Mutations in a minibinder against a Bacteroidales phage gp6-like head-tail connector protein

The target is a phage gp6-like head-tail connector protein from Bacteroidales.

Target sequence: MELPISLELAKAHLRVGDSSHDDELIAAKLEMAFGVAEDATNRTLRTMSVDELPPAVCAAILLILGTLYDNESDNVVGRSVSELSLTAEKLLLPWRITPYGDV

Starting minibinder sequence: SFDTKQIRQMLAFAEGLIDDPDMGPEERENAEEVLRILFNFILLNPDDEELVRDIREAARALN

Folding the sequences together gives this model.
Amino acid sequence: MELPISLELAKAHLRVGDSSHDDELIAAKLEMAFGVAEDATNRTLRTMSVDELPPAVCAAILLILGTLYDNESDNVVGRSVSELSLTAEKLLLPWRITPYGDV
Amino acid sequence: SFDTKQIRQMLAFAEGLIDDPDMGPEERENAEEVLRILFNFILLNPDDEELVRDIREAARALN
Repeated sequence: MELPISLELAKAHLRVGDSSHDDELIAAKLEMAFGVAEDATNRTLRTMSVDELPPAVCAAILLILGTLYDNESDNVVGRSVSELSLTAEKLLLPWRITPYGDV
Repeated sequence: SFDTKQIRQMLAFAEGLIDDPDMGPEERENAEEVLRILFNFILLNPDDEELVRDIREAARALN
């Protein structure tokens, strides 16, 4: 249930201040951003602790969240990381495991 | 207030890219984007003067 990126941190990144108006939306988009990063890296990231989540991956997820929030698009299904953020793709690339290499 | 531990971890990552003598254009772009994230945080929460100074120093080193 608790992601290794807090809602408070996500809200600070999005610059929504003290408002709780979008809390449910932001939480949902943060889950989506984790899903995108997990697909790109072939790793389970959402169950990591704060200390386990690599800072490059944390930054990538926040960048993806920003795109999802700013564009208000529900069109994330089937989208690659590069279509959402080229920088996020570059940050995630070193953390990608191959299908048979890292079983 | 924010949990600054992750902010510090992202700053350390950006500093590592900047300090790497093999920093190429992709690593520079990554460092720039990470620093932009960090500036957004400290613009809204400038109370941690040491963090603000450290982020500004990293940005200066990148340029």

All structures and effects on binding described here are computed predictions, and none is a laboratory measurement.

The first mutant carries Q9V in helix 1 of the binder, and computed binding goes down sharply relative to the starting design. Binder Q9 rests against target P55, whereas the valine mutant cannot be placed reliably on the target. The short, branched valine may fail to reach the proline, and it is also less suited to a helix than glutamine. The starting design remains the current lead.

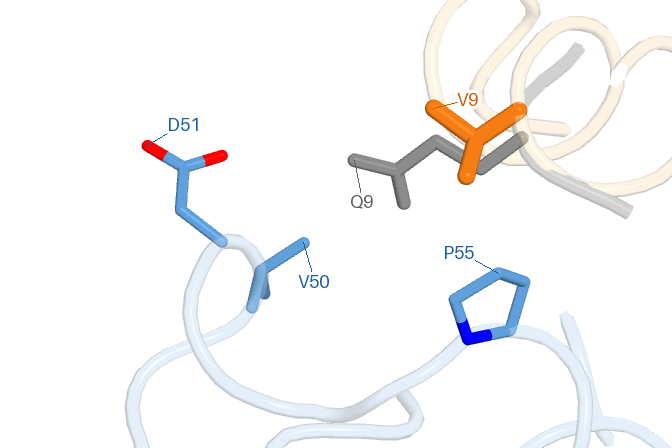
Q9V overlaid on the starting pose, with the old side chain in gray, the new one in orange and target V50, D51 and P55 in blue. Here and below, any dashes link polar atoms that lie close in one sampled model; the text follows the consensus of the predictions, so the two can differ.

N40I, in helix 2 of the binder, is computed to be strongly unfavorable. The original asparagine lies against target R15, and with isoleucine the prediction settles on no dependable binding mode. A plausible reading is that a small polar amide suits the surroundings of this charged arginine better than a branched hydrocarbon does.

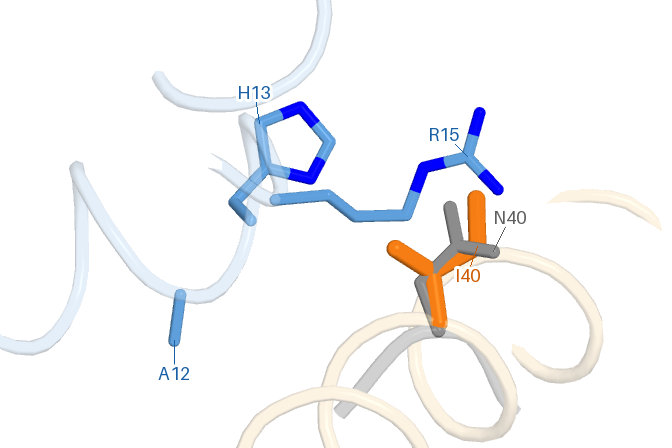
N40I overlaid on the starting pose, with target A12, H13 and R15.

With F13Y in helix 1, computed binding is essentially unchanged. Both rings cover the same nonpolar patch, formed by target P55, A56 and L91. The added hydroxyl appears to be tolerated without contributing anything, and the current lead keeps phenylalanine.

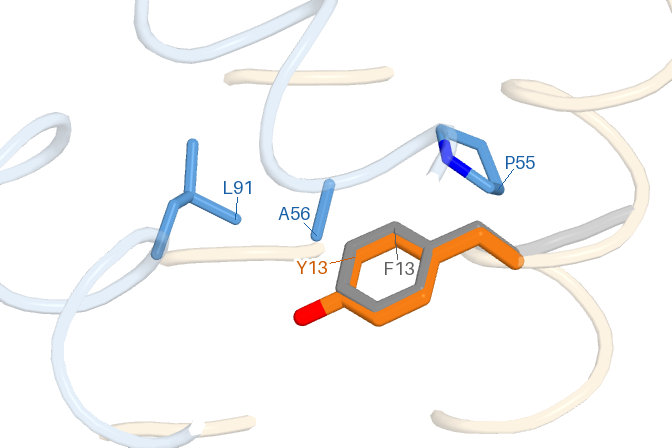
F13Y beside target P55, A56 and L91.

The helix 1 mutation I7F sends computed binding down steeply. Binder I7 only grazes target L9, yet the phenylalanine mutant has no well-defined position on the target. So marginal a contact does not account for the size of the loss, although the larger ring might crowd the interface or disturb the binder's own packing.

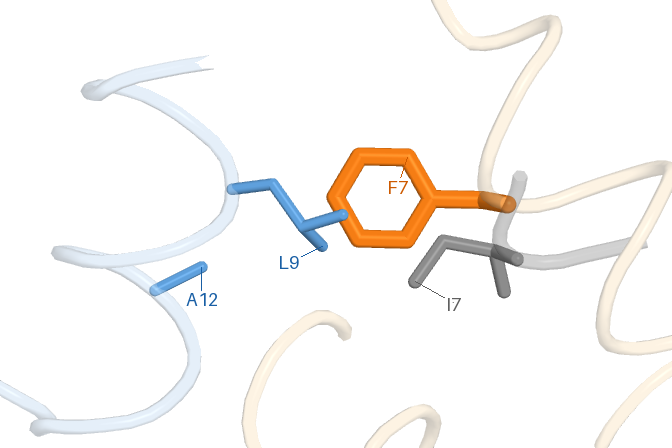
I7F with target L9 and A12.

Q6D in helix 1 and F41I in helix 2 are together computed to be unfavorable. Binder Q6 forms a hydrogen bond to the backbone of target P4 and lies against target L9 and V50, while binder F41 brushes target L9 and A12. The mutant sits on the target differently, with its D6 against target P55 and its I41 only just reaching target P55 and C58. A carboxylate may be a poor fit for the largely nonpolar site that glutamine occupies, but the effects of the two mutations cannot be separated.

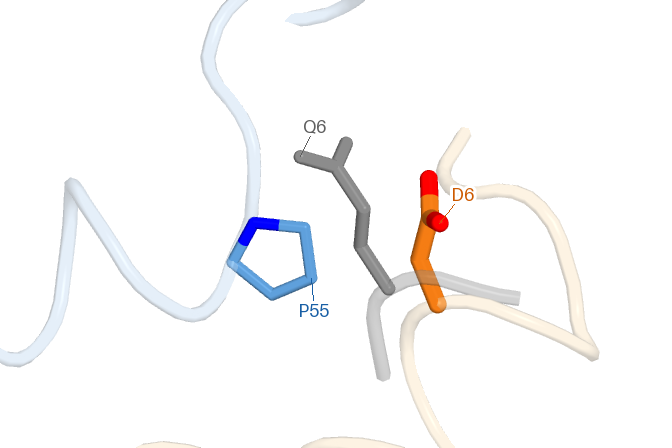
Q6D near target P55, with the earlier binder superimposed on the mutant's pose.

Q6L, at the same helix 1 position, is computed to be neutral. Leucine cannot make the hydrogen bond to target P4, but it keeps the contacts with target L9 and V50 and adds target I5 and C58. Elsewhere, binder F2 meets target V50 and binder M10 loses target L62. Binder D3 gains a hydrogen bond to target S6 while approaching the like charge of target E8. These gains and losses seem to cancel, and the mutation is not carried forward.

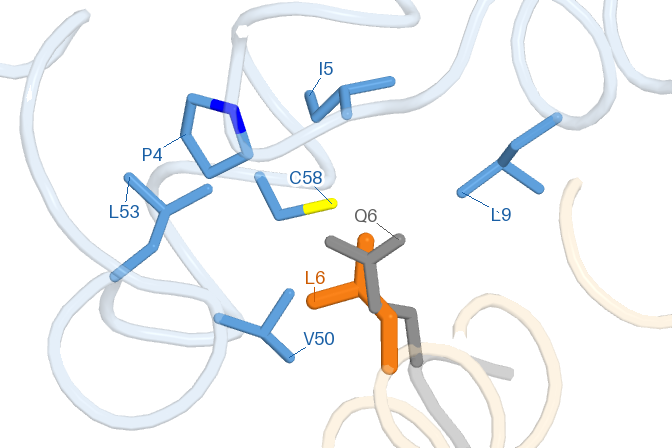
Q6L among target P4, I5, L9, V50, L53 and C58.

Computed binding goes down when F13A in helix 1 is combined with N30I in helix 2. Of the patch that binder F13 covers, target P55, A56 and L91, alanine retains only a faint contact with P55. Binder I30 keeps the asparagine's contact with target L91 and extends to target K90. Removal of the ring is a likely cost, though neither mutation is tested alone.

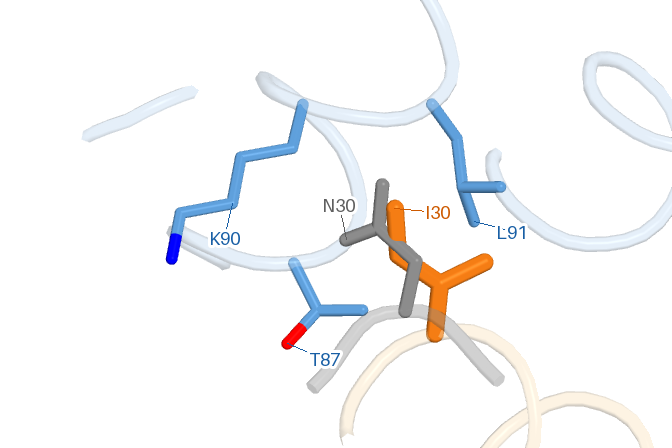
N30I with target T87, K90 and L91.

The helix 2 pair N30R and F41Y is computed to be unfavorable. Binder R30 lies along target K90 and L91 and donates a hydrogen bond to the K90 backbone. Binder Y41, like the phenylalanine it replaces, only skims target L9 and A12, and binder D3 gains a hydrogen bond to target S6. These contacts do not explain the decline. A positive charge beside the target lysine or a hydroxyl near nonpolar residues could be responsible.

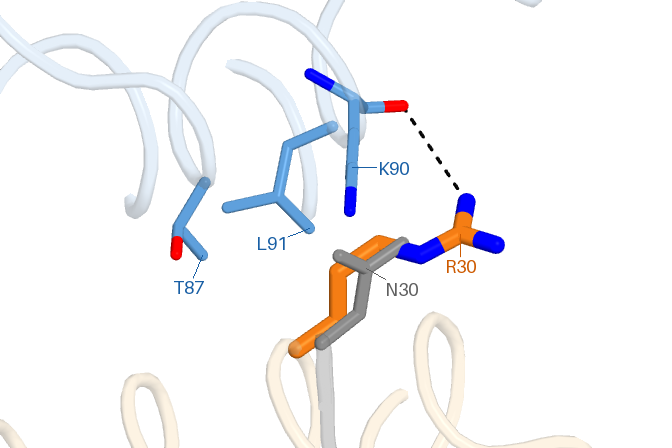
N30R alongside target T87, K90 and L91.

For N40M in helix 2, computed binding goes down. Binder N40 contacts target R15, but the methionine mutant yields no trustworthy arrangement of the complex from which to read new contacts. The loss is smaller than with isoleucine. Since both a flexible and a branched nonpolar side chain do worse than asparagine, polarity probably matters at this position.

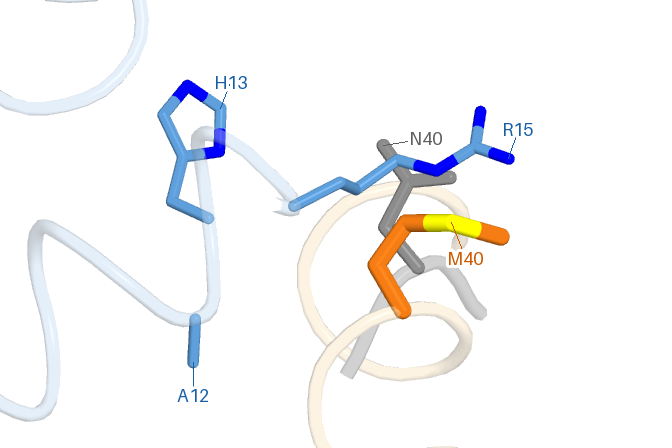
N40M with target A12, H13 and R15.

A mutant with F2H in helix 1 and I37V in helix 2 leaves computed binding about level. Binder I37 is nestled among target H13, A59, L62 and L63, of which the shorter valine keeps H13 and L63. Binder H2 meets target V50, in place of the phenylalanine's glancing contacts with target E8 and A12. Binder V34 also gains target L91, and binder D3 hydrogen-bonds to target S6 while nearing the negative charge of target E8. The new contacts may offset the reduced packing at position 37, and neither mutation is kept.

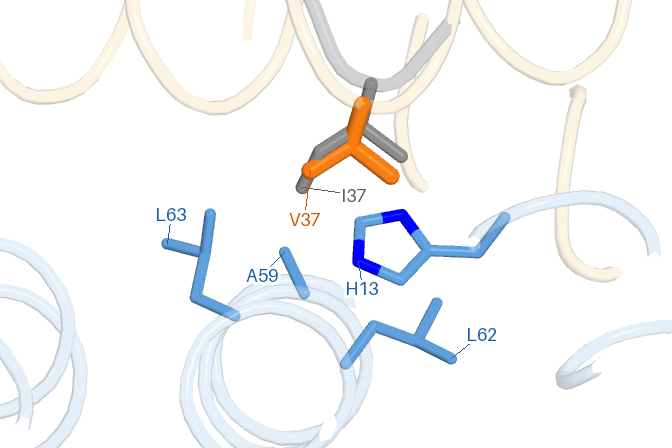
I37V among target H13, A59, L62 and L63.

S1K at the binder's N terminus, together with V34L in helix 2, is computed to be unfavorable. Both original residues are peripheral, with binder S1 just reaching target E8 and binder V34 just reaching target A59. Lysine could in principle pair with the glutamate, but the mutant's placement is too uncertain to show any such interaction. The contacts do not reveal which mutation causes the loss.

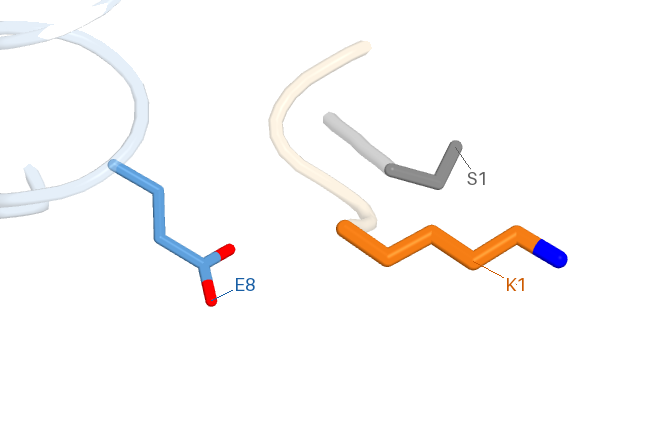
S1K near target E8.

With E33A in helix 2, computed binding goes up. The glutamate lies against target T87, whereas alanine makes only light contact with target L63 and T87. Added packing is therefore an unlikely explanation, and the benefit may come from removing a charged group that is costly to shield from water beside a partly nonpolar surface. This mutant becomes the current lead.

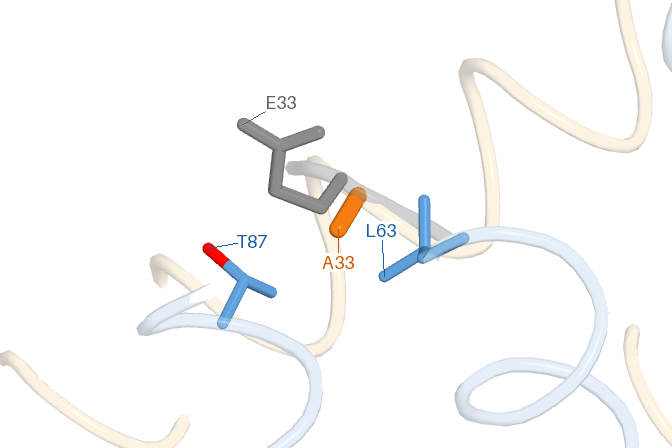
E33A beside target L63 and T87.

K5R, made in helix 1 of the new lead, has no appreciable effect on computed binding. Lysine and arginine each form a salt bridge with target D51, which suggests that either positive side chain serves here. The current lead retains lysine.

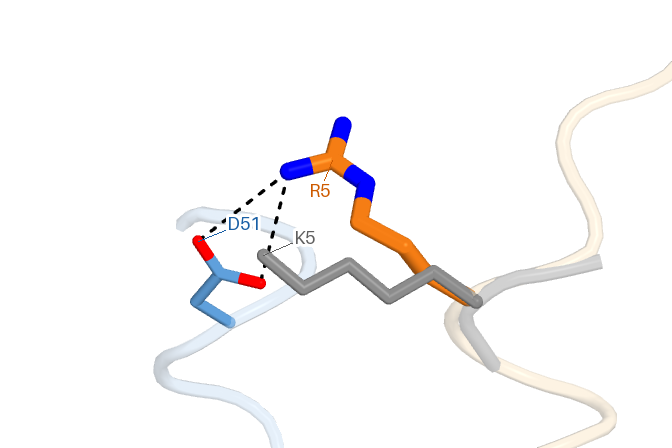
K5R with target D51.

Q6E in helix 1 is computed to be highly unfavorable. Glutamate has nearly the shape of glutamine, but it carries a charge and lacks the amide that can donate a hydrogen bond to the backbone of target P4. No reliable complex is predicted. Because leucine also lacks that bond and is tolerated, the likelier problem is a negative charge next to target L9 and V50, a reading consistent with the mutant containing Q6D.

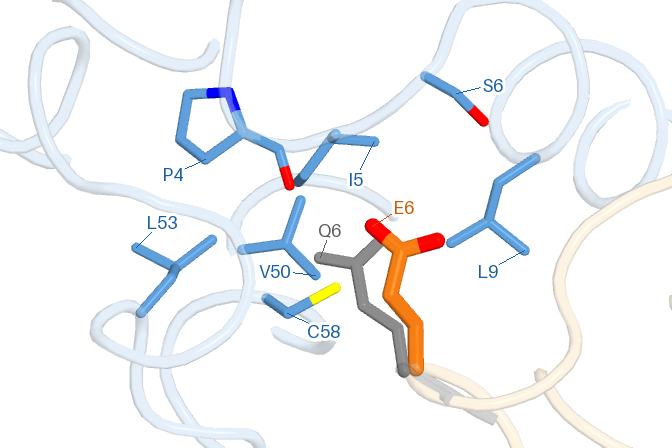
Q6E among target P4, I5, S6, L9, V50, L53 and C58.

The helix 2 mutation L43D is computed to be favorable. Binder L43 has no persistent contact with the target, while aspartate forms a salt bridge with target R15. One helical turn away, binder N40 now lies against target H13 and hydrogen-bonds to its backbone. The gain plausibly reflects both the charge pairing and the closer seating of this part of the helix. L43D joins E33A in the current lead.

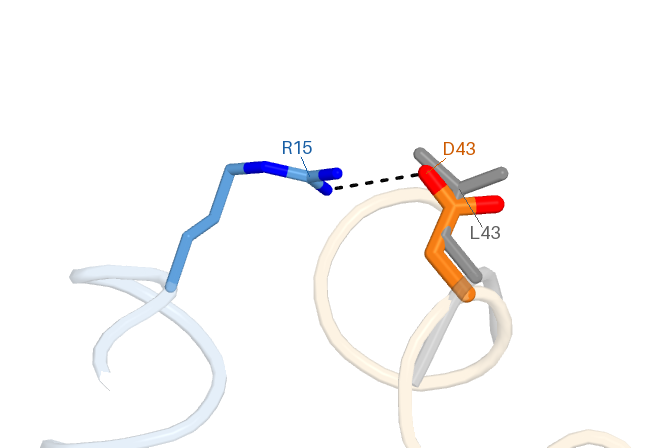
L43D beside target R15.

Computed binding goes up with N30Q in helix 2. Longer than asparagine by a methylene group, glutamine reaches target K90 as well as target L91. Binder E26 gains a salt bridge with target K90, and binder A33 settles against target L63. In exchange, binder Q6 loses its packing with target L9, binder N40 with target H13, and binder L44 with target R15. Isoleucine and arginine at position 30 also reach target K90, in double mutants that do worse, so that contact may not be the whole explanation. A longer, neutral polar side chain may help its neighbors seat better. N30Q is carried forward.

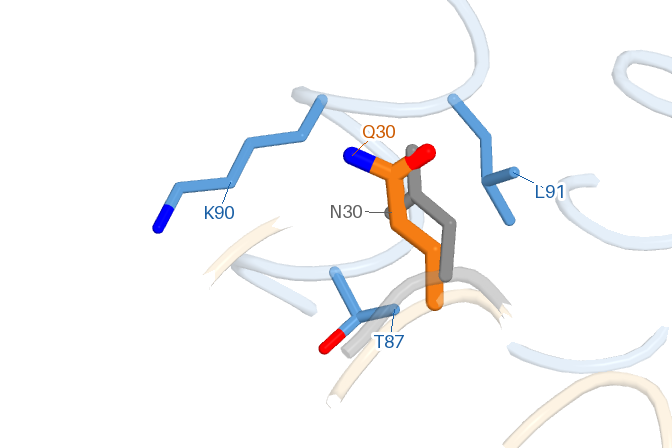
N30Q with target T87, K90 and L91.

Combining F2A in helix 1 with F41L in helix 2 is computed to be favorable. Binder F2 has no lasting target contact in the current lead, and alanine only brushes target V50. Binder L41 fits against target L9, A12 and H13, where phenylalanine merely skims L9 and A12. Binder D3 and Q6 both pick up target L9, and binder N40 regains its packing with target H13, although the salt bridge between binder D43 and target R15 is lost. A better fit of leucine to this surface is a reasonable inference, but neither mutation is isolated. Both enter the current lead.

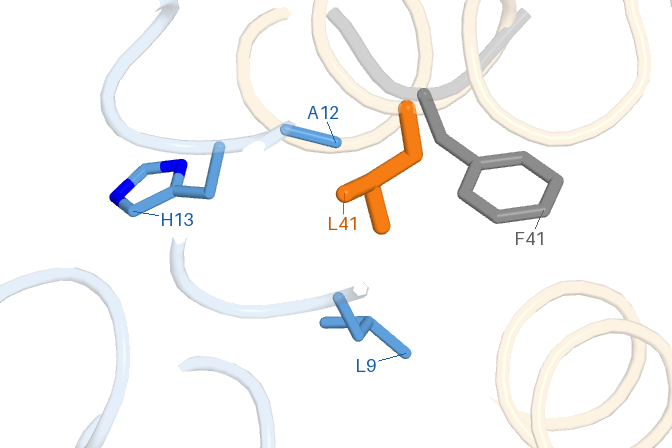
F41L beside target L9, A12 and H13.

The best design overall carries F2A, N30Q, E33A, F41L and L43D. Its computed binding is far better than that of the starting design, and its interface is predicted with confidence.

Final minibinder sequence: SADTKQIRQMLAFAEGLIDDPDMGPEEREQAEAVLRILFNLIDLNPDDEELVRDIREAARALN

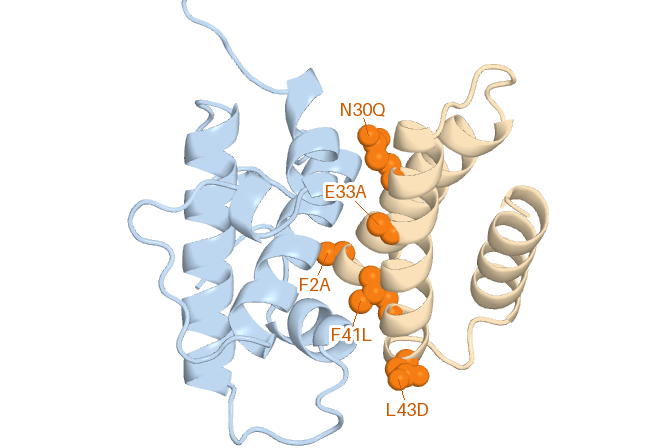
The whole final complex, with the target in pale blue, the binder in pale orange and the side chains that differ from the start as orange spheres.

For this target, the predictions favor a binder whose helices 1 and 2 present a nonpolar center. Binder M10 and I37 share target A59 and L62, with M10 extending to target P55 and C58 and I37 to target H13 and L63. An aromatic ring at binder position 13, either phenylalanine or tyrosine, covers target P55, A56 and L91. Alanine is preferred to glutamate at binder position 33, beside target L63. Leucine at binder position 41, tested only together with F2A, meets target L9, A12 and H13, and binder L44 lies nearby on target E8, L9 and A12.

Around that center, the predictions favor neutral amides and complementary charges. Binder Q6 and N40 hydrogen-bond to the target backbone at P4 and H13, respectively, although leucine does about as well at position 6. Binder Q9 rests on target P55, binder Q30 rests on target L91, and binder D3 hydrogen-bonds to target S6. Lysine or arginine at binder position 5 pairs with target D51, and binder E26 pairs with target K90. Aspartate is favored over leucine at binder position 43, even though its salt bridge to target R15 does not persist in the final design. The binder changes that the predictions argue against are a negative charge at position 6, a bulky ring at position 7, valine at position 9, a nonpolar side chain at position 40 and, less certainly, loss of the ring at position 13.